# A minibinder against a Thiomicrospira YhcH/YjgK/YiaL family protein

The target, a YhcH/YjgK/YiaL family protein from Thiomicrospira: MILDHQYHATRYQGLHPAIDEAIAFIKDPTAIAQLSLGRQTISPKLDAIIDQYATGQSQDRYLEAHRRFVDLQLMLDGSEMMQVATLTDQTPVQAYDEQKDFALYNIPGQMIHVAQAHFVIFMPQDAHLPCLGQPSLMVKKLILKARIA

The 63-residue starting binder: VIEILFQLYVALRRALKSSGKSGKEKKELKKLLKRIYDQIKSFSDDSEYHRRIINQVEFNFQN

Modelled complex:
Amino acid sequence: MILDHQYHATRYQGLHPAIDEAIAFIKDPTAIAQLSLGRQTISPKLDAIIDQYATGQSQDRYLEAHRRFVDLQLMLDGSEMMQVATLTDQTPVQAYDEQKDFALYNIPGQMIHVAQAHFVIFMPQDAHLPCLGQPSLMVKKLILKARIA
Amino acid sequence: VIEILFQLYVALRRALKSSGKSGKEKKELKKLLKRIYDQIKSFSDDSEYHRRIINQVEFNFQN
């Protein structure tokens, strides 16, 4: 897992060609500003999602992990809490879904704060539950889905 | 809106499990849970936030 300010994003170049593409994208404020709300294809390896929502509670929610796509999540406006846990040999409560590229975990984790202009990169071993915070706080987020498999 | 529906779903599911309710009371709660479940599933999956909540409620509904 990587958590840093978008100013430092290029420090993480070299992980994977698709992740490098995502990092380069968030360094281009003109490209970000041109995105509409919802999902858009950027390249064969990269999709972008502009999302807006109110933060919520973690009660009866499960952490998820992905295998084919890496998430880079950038806070455009507002901040949120995320619950995170490193996967080793834990059994999922919902087995990996090949079609939707996710599994669900009922495991203990750490709370992290992701401030405005910060990004997080979730690798396949990074189980996560984002979108948490004080009731009704509004967030705008860019999510880059980078295909690694 | 979807967040409020999910919180309501969770609260009602907890109520279904927490007491010795009559068979009629359980039947009415299950009907209400199904209606809320169907409303949550009707949201667009162009939002990652919606997709996440839809996946959470689908798991809860099946278990």

The site spanned target strands bearing D51, Y53 and E64 and nearby loops, including Q59 to Y62. Binder helix 3 made most of the contacts, S47 in the preceding loop hydrogen-bonded to target D51, and helix 1 lay against target Q59, D60 and R61. All structures and binding effects here were computed with a model, and none was measured.

## Helix 3 and the target's D60 loop

Step 1, R52M, left predicted binding unchanged. The arginine had packed on target E64 and P130 and formed a salt bridge with E64, whereas methionine lay against P130 and C131. Nonpolar contact may have made up for the lost charge pair. The starting design remained the running best.

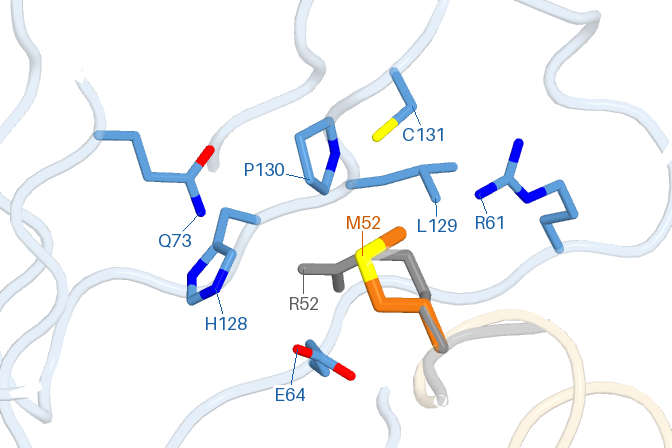
R52M near target E64, P130 and C131, with the old side chain gray, the new one orange and target residues blue. Each close-up shows one of several predicted models, with close polar atoms joined by dashes; some don't hold up in repeat predictions, and the text doesn't count them.

In step 2, E48L+Q56R was predicted to weaken binding and was dropped. Leucine kept the backbone hydrogen bond to target D51 but lost the glutamate's salt bridge with K145 and its packing on I49. R56 gained salt bridges with target D60 and E64, while helix 1 traded contacts with D60 and R61 for Q59. Either swap could have been responsible.

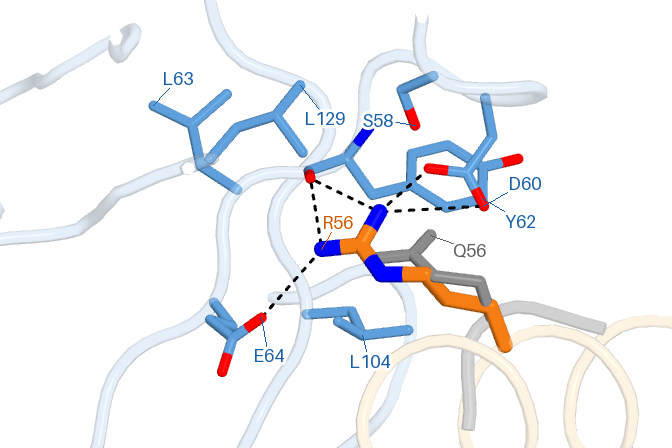
Q56R among target D60, Y62, E64 and L104.

Step 3, R14S+I53D, also scored below the running best. Serine gave up the arginine's salt bridge with target D60 and hydrogen bond to Q59. Binder D53 paired with target R61, which isoleucine had only grazed, but binder F6 and V10 lost their packing on that loop. The new charge pair apparently did not offset the losses.

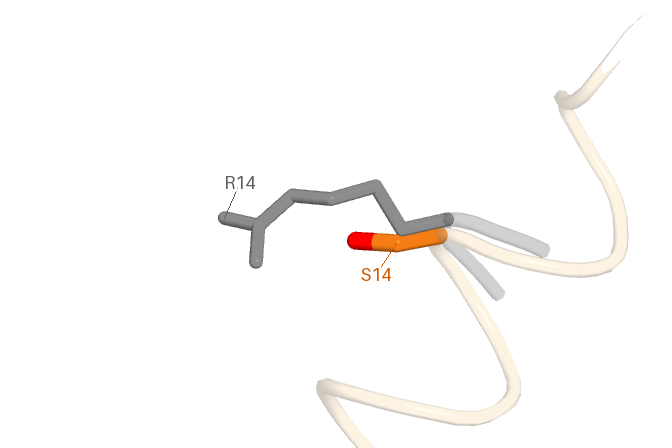
R14S, with the old binder laid onto the new pose and no target residue close enough to draw.

F59Y, in step 4, made no appreciable difference to predicted affinity and was not kept. Tyrosine sat against target Y62, V93, Q94 and L104 just as phenylalanine had, suggesting that the hydroxyl was tolerated but added little.

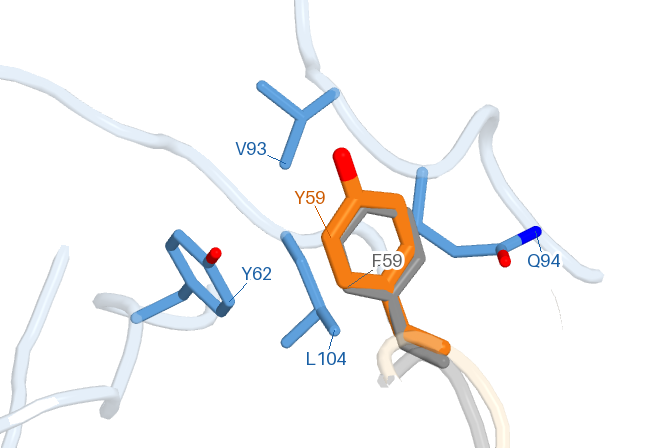
F59Y against target Y62, V93, Q94 and L104.

## Helix 1 and the contacts at target D51

Step 5, E3D, scored level with the running best and was set aside. The shorter acid lost the salt bridge with target R61 and only brushed A54, and binder R14 let go of target Q59. These contacts therefore seemed dispensable.

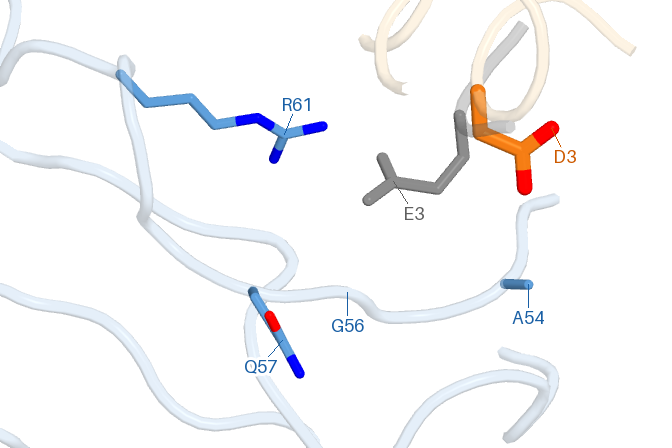
E3D near target A54, G56 and R61.

With S47K in step 6, predicted affinity was far lower. Serine had hydrogen-bonded to target D51, and the lysine variant could not be placed reliably on the target. Although lysine complements aspartate in charge, a long side chain may not fit where a short hydroxyl did.

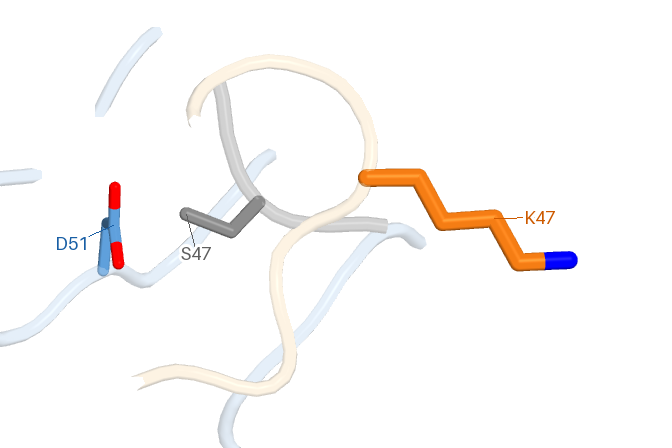
S47K beside target D51, in an uncertain pose.

Step 7, Y49H, improved predicted binding and became the running best. Like tyrosine, histidine made a backbone hydrogen bond to target D51 and packed on Y53 and C131, while binder R14 lost its contacts with target Q59. The smaller ring may have fitted better, but the contacts did not explain the gain.

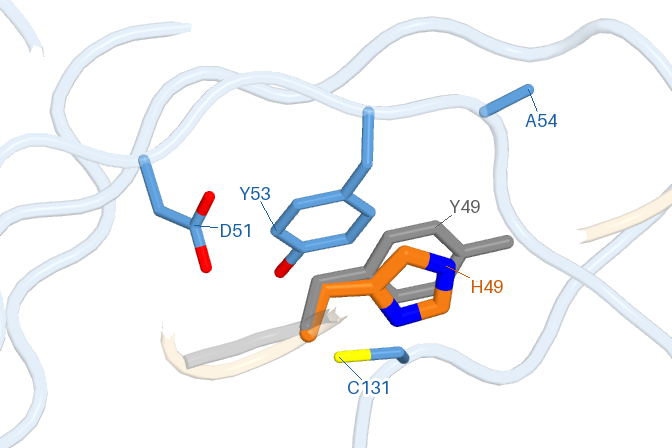
Y49H with target D51, Y53 and C131.

Predicted binding was unchanged by L8E in step 8, and leucine stayed. Neither side chain made lasting contact with the target, consistent with a position outside the interface.

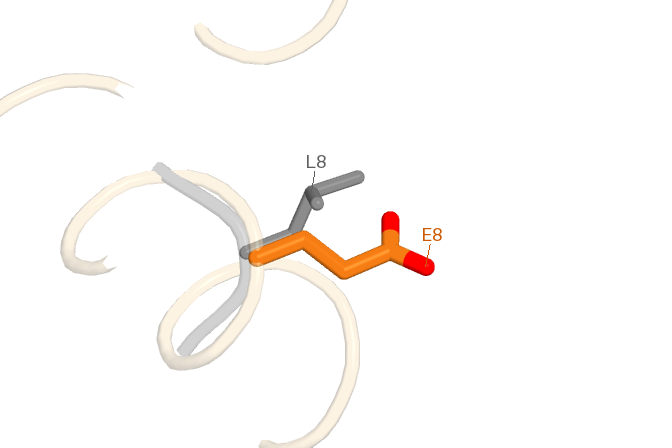
L8E, with no target residue near enough to draw.

## The nonpolar patches and the face of helix 1

The F59W variant of step 9 was predicted to bind more weakly. Tryptophan kept the packing on target Y62, V93, Q94 and L104 and even added a hydrogen bond to the V93 backbone. Since phenylalanine and tyrosine had fared alike, the fused ring was perhaps too bulky for this patch.

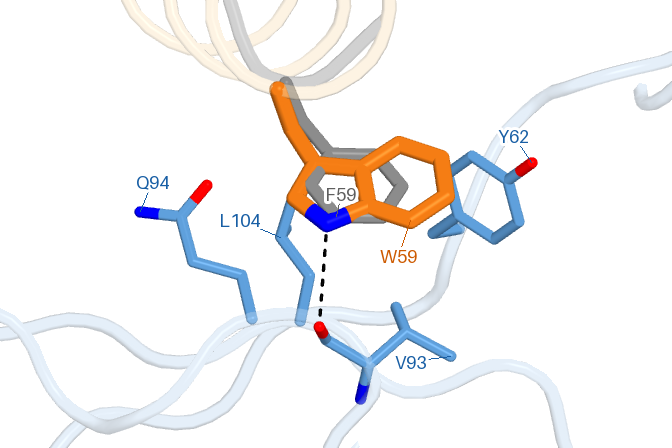
F59W against target Y62, V93, Q94 and L104.

Step 10, R52F, scored above the running best and was carried forward. Phenylalanine gave up the salt bridge with target E64 but still packed on E64 and P130, and it reached L129. Elsewhere, binder N60 gained a hydrogen bond to the backbone of target D60, and binder Q56 stopped packing on Y62. A flat ring probably covered the nonpolar L129 and P130 better than flexible arginine or methionine had.

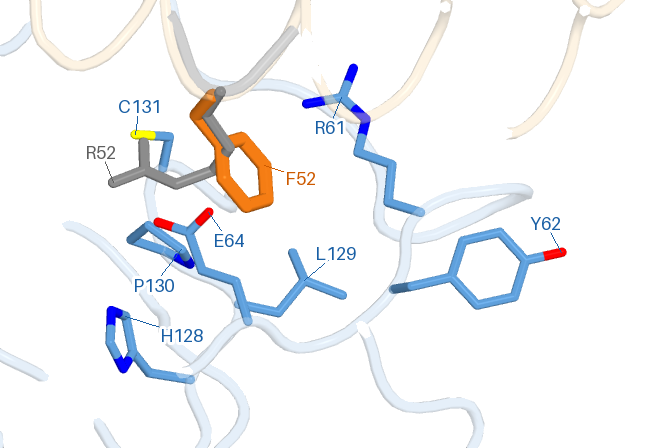
R52F beside target E64, L129 and P130.

In step 11, E3P+F6W sharply reduced predicted binding. Proline lost the salt bridge with target R61, while tryptophan packed on R61 as phenylalanine had. E3D had shed the same bridge without penalty, so a proline-distorted helix or crowding by tryptophan seemed likelier causes, though the two could not be separated.

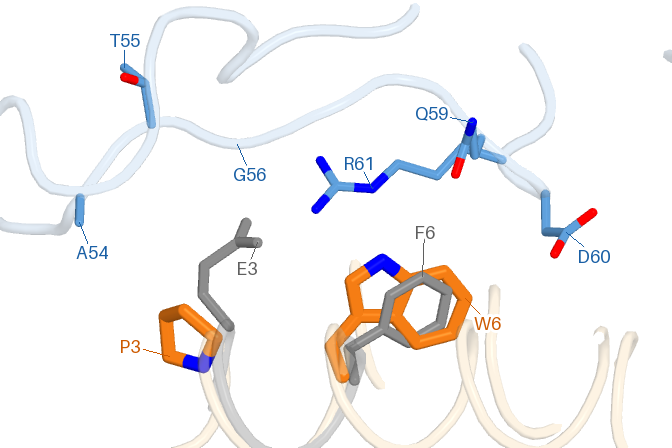
E3P+F6W near target A54, Q59, D60 and R61.

Q7N+V10S, in step 12, was predicted to strengthen binding, and both swaps joined the running best. Valine had only packed on target D60, whereas serine also hydrogen-bonded to it, as suits a hydroxyl beside a carboxylate. N7 lightly touched target R61, where glutamine had made no lasting contact. The hydrogen bond was a plausible source of the gain, but neither swap was tested alone.

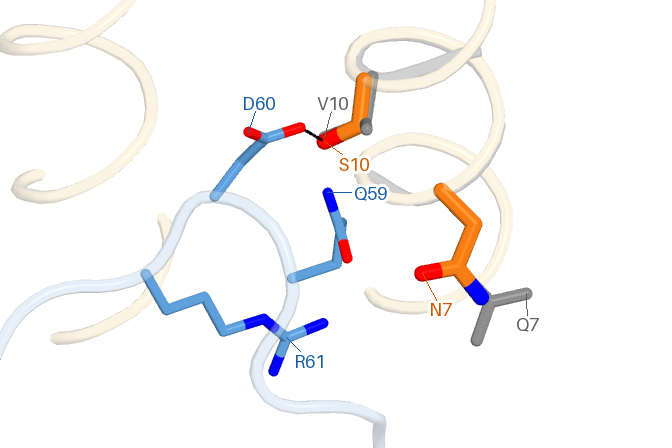
Q7N+V10S along target Q59, D60 and R61.

## Around target R61, E64 and K100

Predicted affinity was lower with F52W+I53Q in step 13. Tryptophan lay against target R61, P130 and C131, losing the phenylalanine's contacts with E64 and L129. Binder Q53 hydrogen-bonded to R61, and binder D46 made a backbone hydrogen bond with target R39. The larger ring may have sat less well, although the loss of isoleucine could also have mattered.

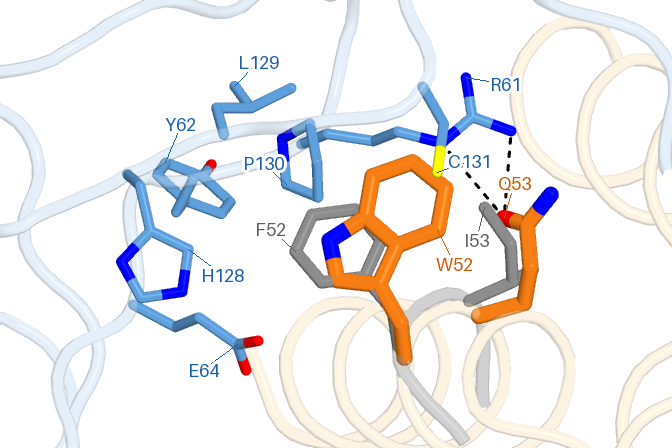
F52W+I53Q near target R61, E64, L129, P130 and C131.

Step 14, E3Y+S47N, scored far below the running best. Tyrosine packed on target A54 instead of pairing with R61, asparagine lost the hydrogen bond to target D51, and binder S10 lost its hydrogen bond to D60. Together with S47K, this suggested a need for serine at binder position 47, though tyrosine may have contributed.

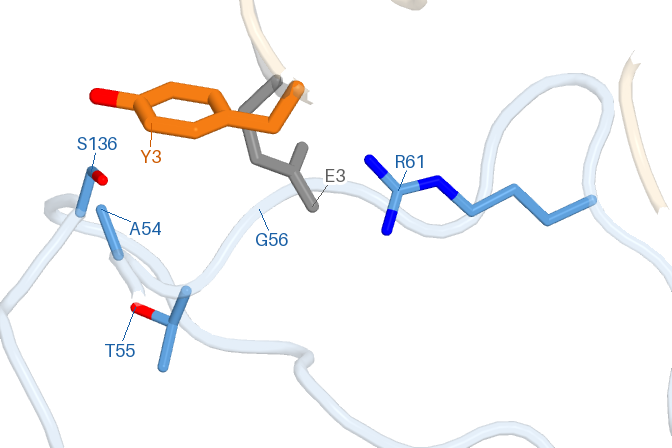
E3Y near target A54, G56 and R61.

R51F+I53A, in step 15, was predicted to bind much more weakly. Phenylalanine packed on target K100, giving up the arginine's salt bridge with E64 along with its unfavorable proximity to K145. Alanine made no lasting target contact, and binder F52 slipped off L129. With position 52 no longer charged, R51 may have been an important partner for E64, but the alanine confounded that reading.

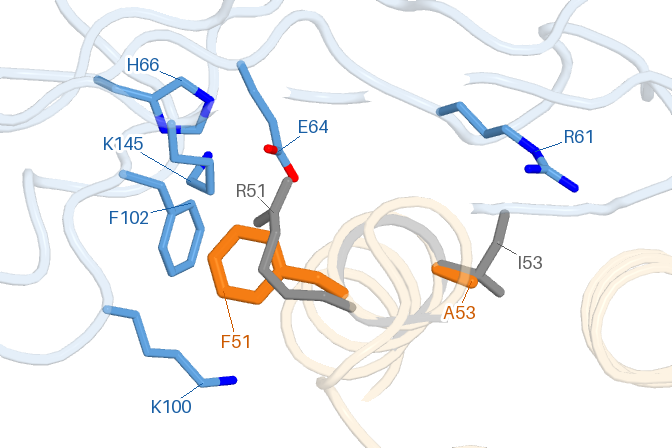
R51F+I53A near target R61, E64, K100 and K145.

Step 16, E58D, left predicted affinity about the same, and glutamate stayed. Both acids formed a salt bridge with target K100, whose flexible side chain could presumably accommodate either length.

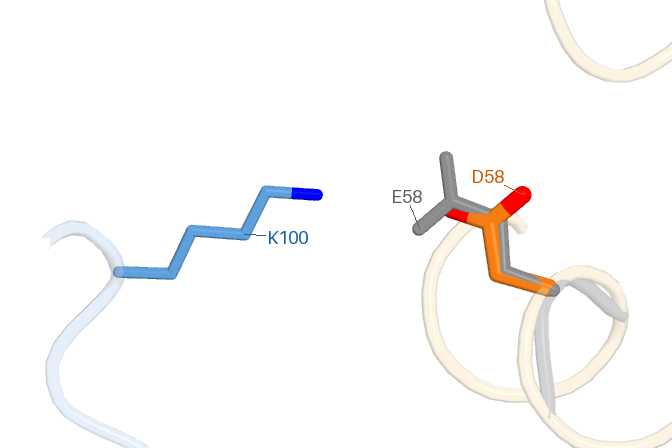
E58D with target K100.

In step 17, Q56H reduced predicted binding. Histidine kept the glutamine's packing on target R61 and its hydrogen bond to the Y62 backbone, and added packing on Y62. These contacts offered no clear reason for the decline.

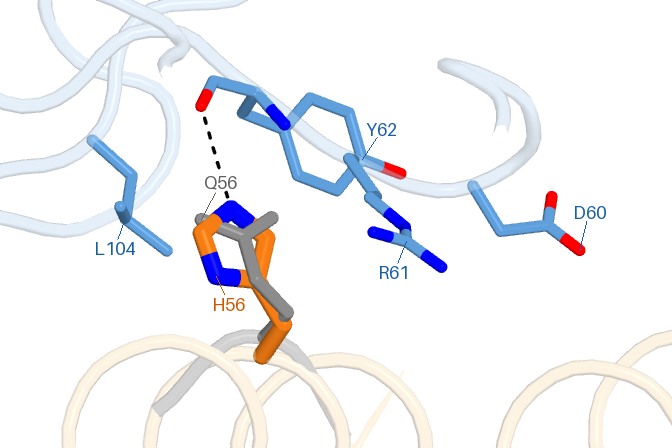
Q56H among target D60, R61, Y62 and L104.

I53D alone, in step 18, scored far below the running best, and the model found no trustworthy placement for the variant. Isoleucine had made only glancing contact with target R61, yet every variant replacing it had fared worse. It may have supported the binder's own fold, a role for which aspartate, charged and a poor helix former, is ill suited.

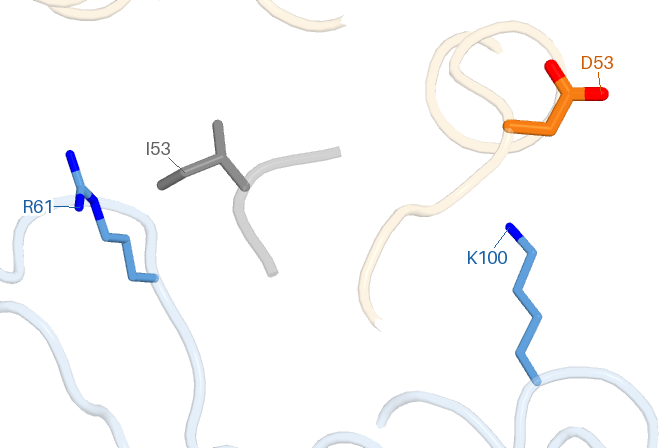
I53D near target R61 and K100, with the variant laid onto the earlier design's pose.

## What the target wants from a binder

The best design overall carried Q7N+V10S+Y49H+R52F. It was predicted to bind far more tightly than the start, with a confidently modelled interface.

Its sequence: VIEILFNLYSALRRALKSSGKSGKEKKELKKLLKRIYDQIKSFSDDSEHHRFIINQVEFNFQN

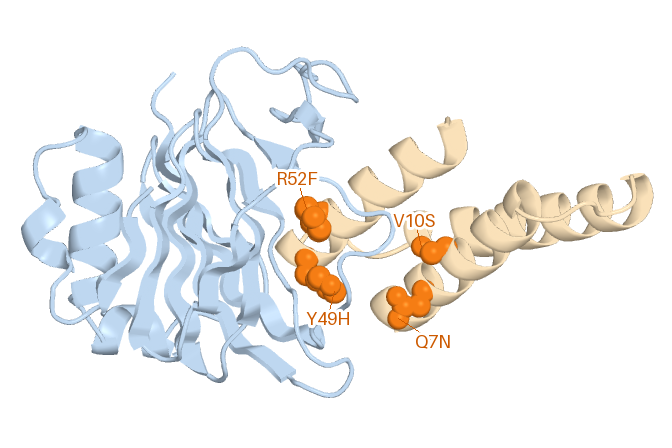
The final complex, with the target pale blue, the binder pale orange and the side chains that differ from the start as orange spheres.

The predictions favored moderately sized rings along helix 3: histidine at binder position 49 against target Y53 and C131, phenylalanine at 52 against L129 and P130, and phenylalanine or tyrosine at 59 against Y62, V93 and L104. Around these, they favored serine at 47 for target D51, glutamine at 56 for the Y62 backbone, either acid at 58 for K100, and isoleucine at 53.

On evidence from paired swaps only, they also favored keeping binder E48 for target K145, R51 for E64, and F6 and R14 against the D60 loop, with N7 and S10 alongside. Binder position 3 accepted either acid, and position 8 tolerated a charge.

The predictions disfavored lysine at binder position 47, aspartate at 53, histidine at 56 and tryptophan at 59. Tryptophan at 6 or 52, proline or tyrosine at 3, and asparagine at 47 were suspect, having appeared only in losing pairs. An added hydrogen bond or salt bridge did not reliably raise predicted affinity, and side-chain fit appeared to matter at least as much.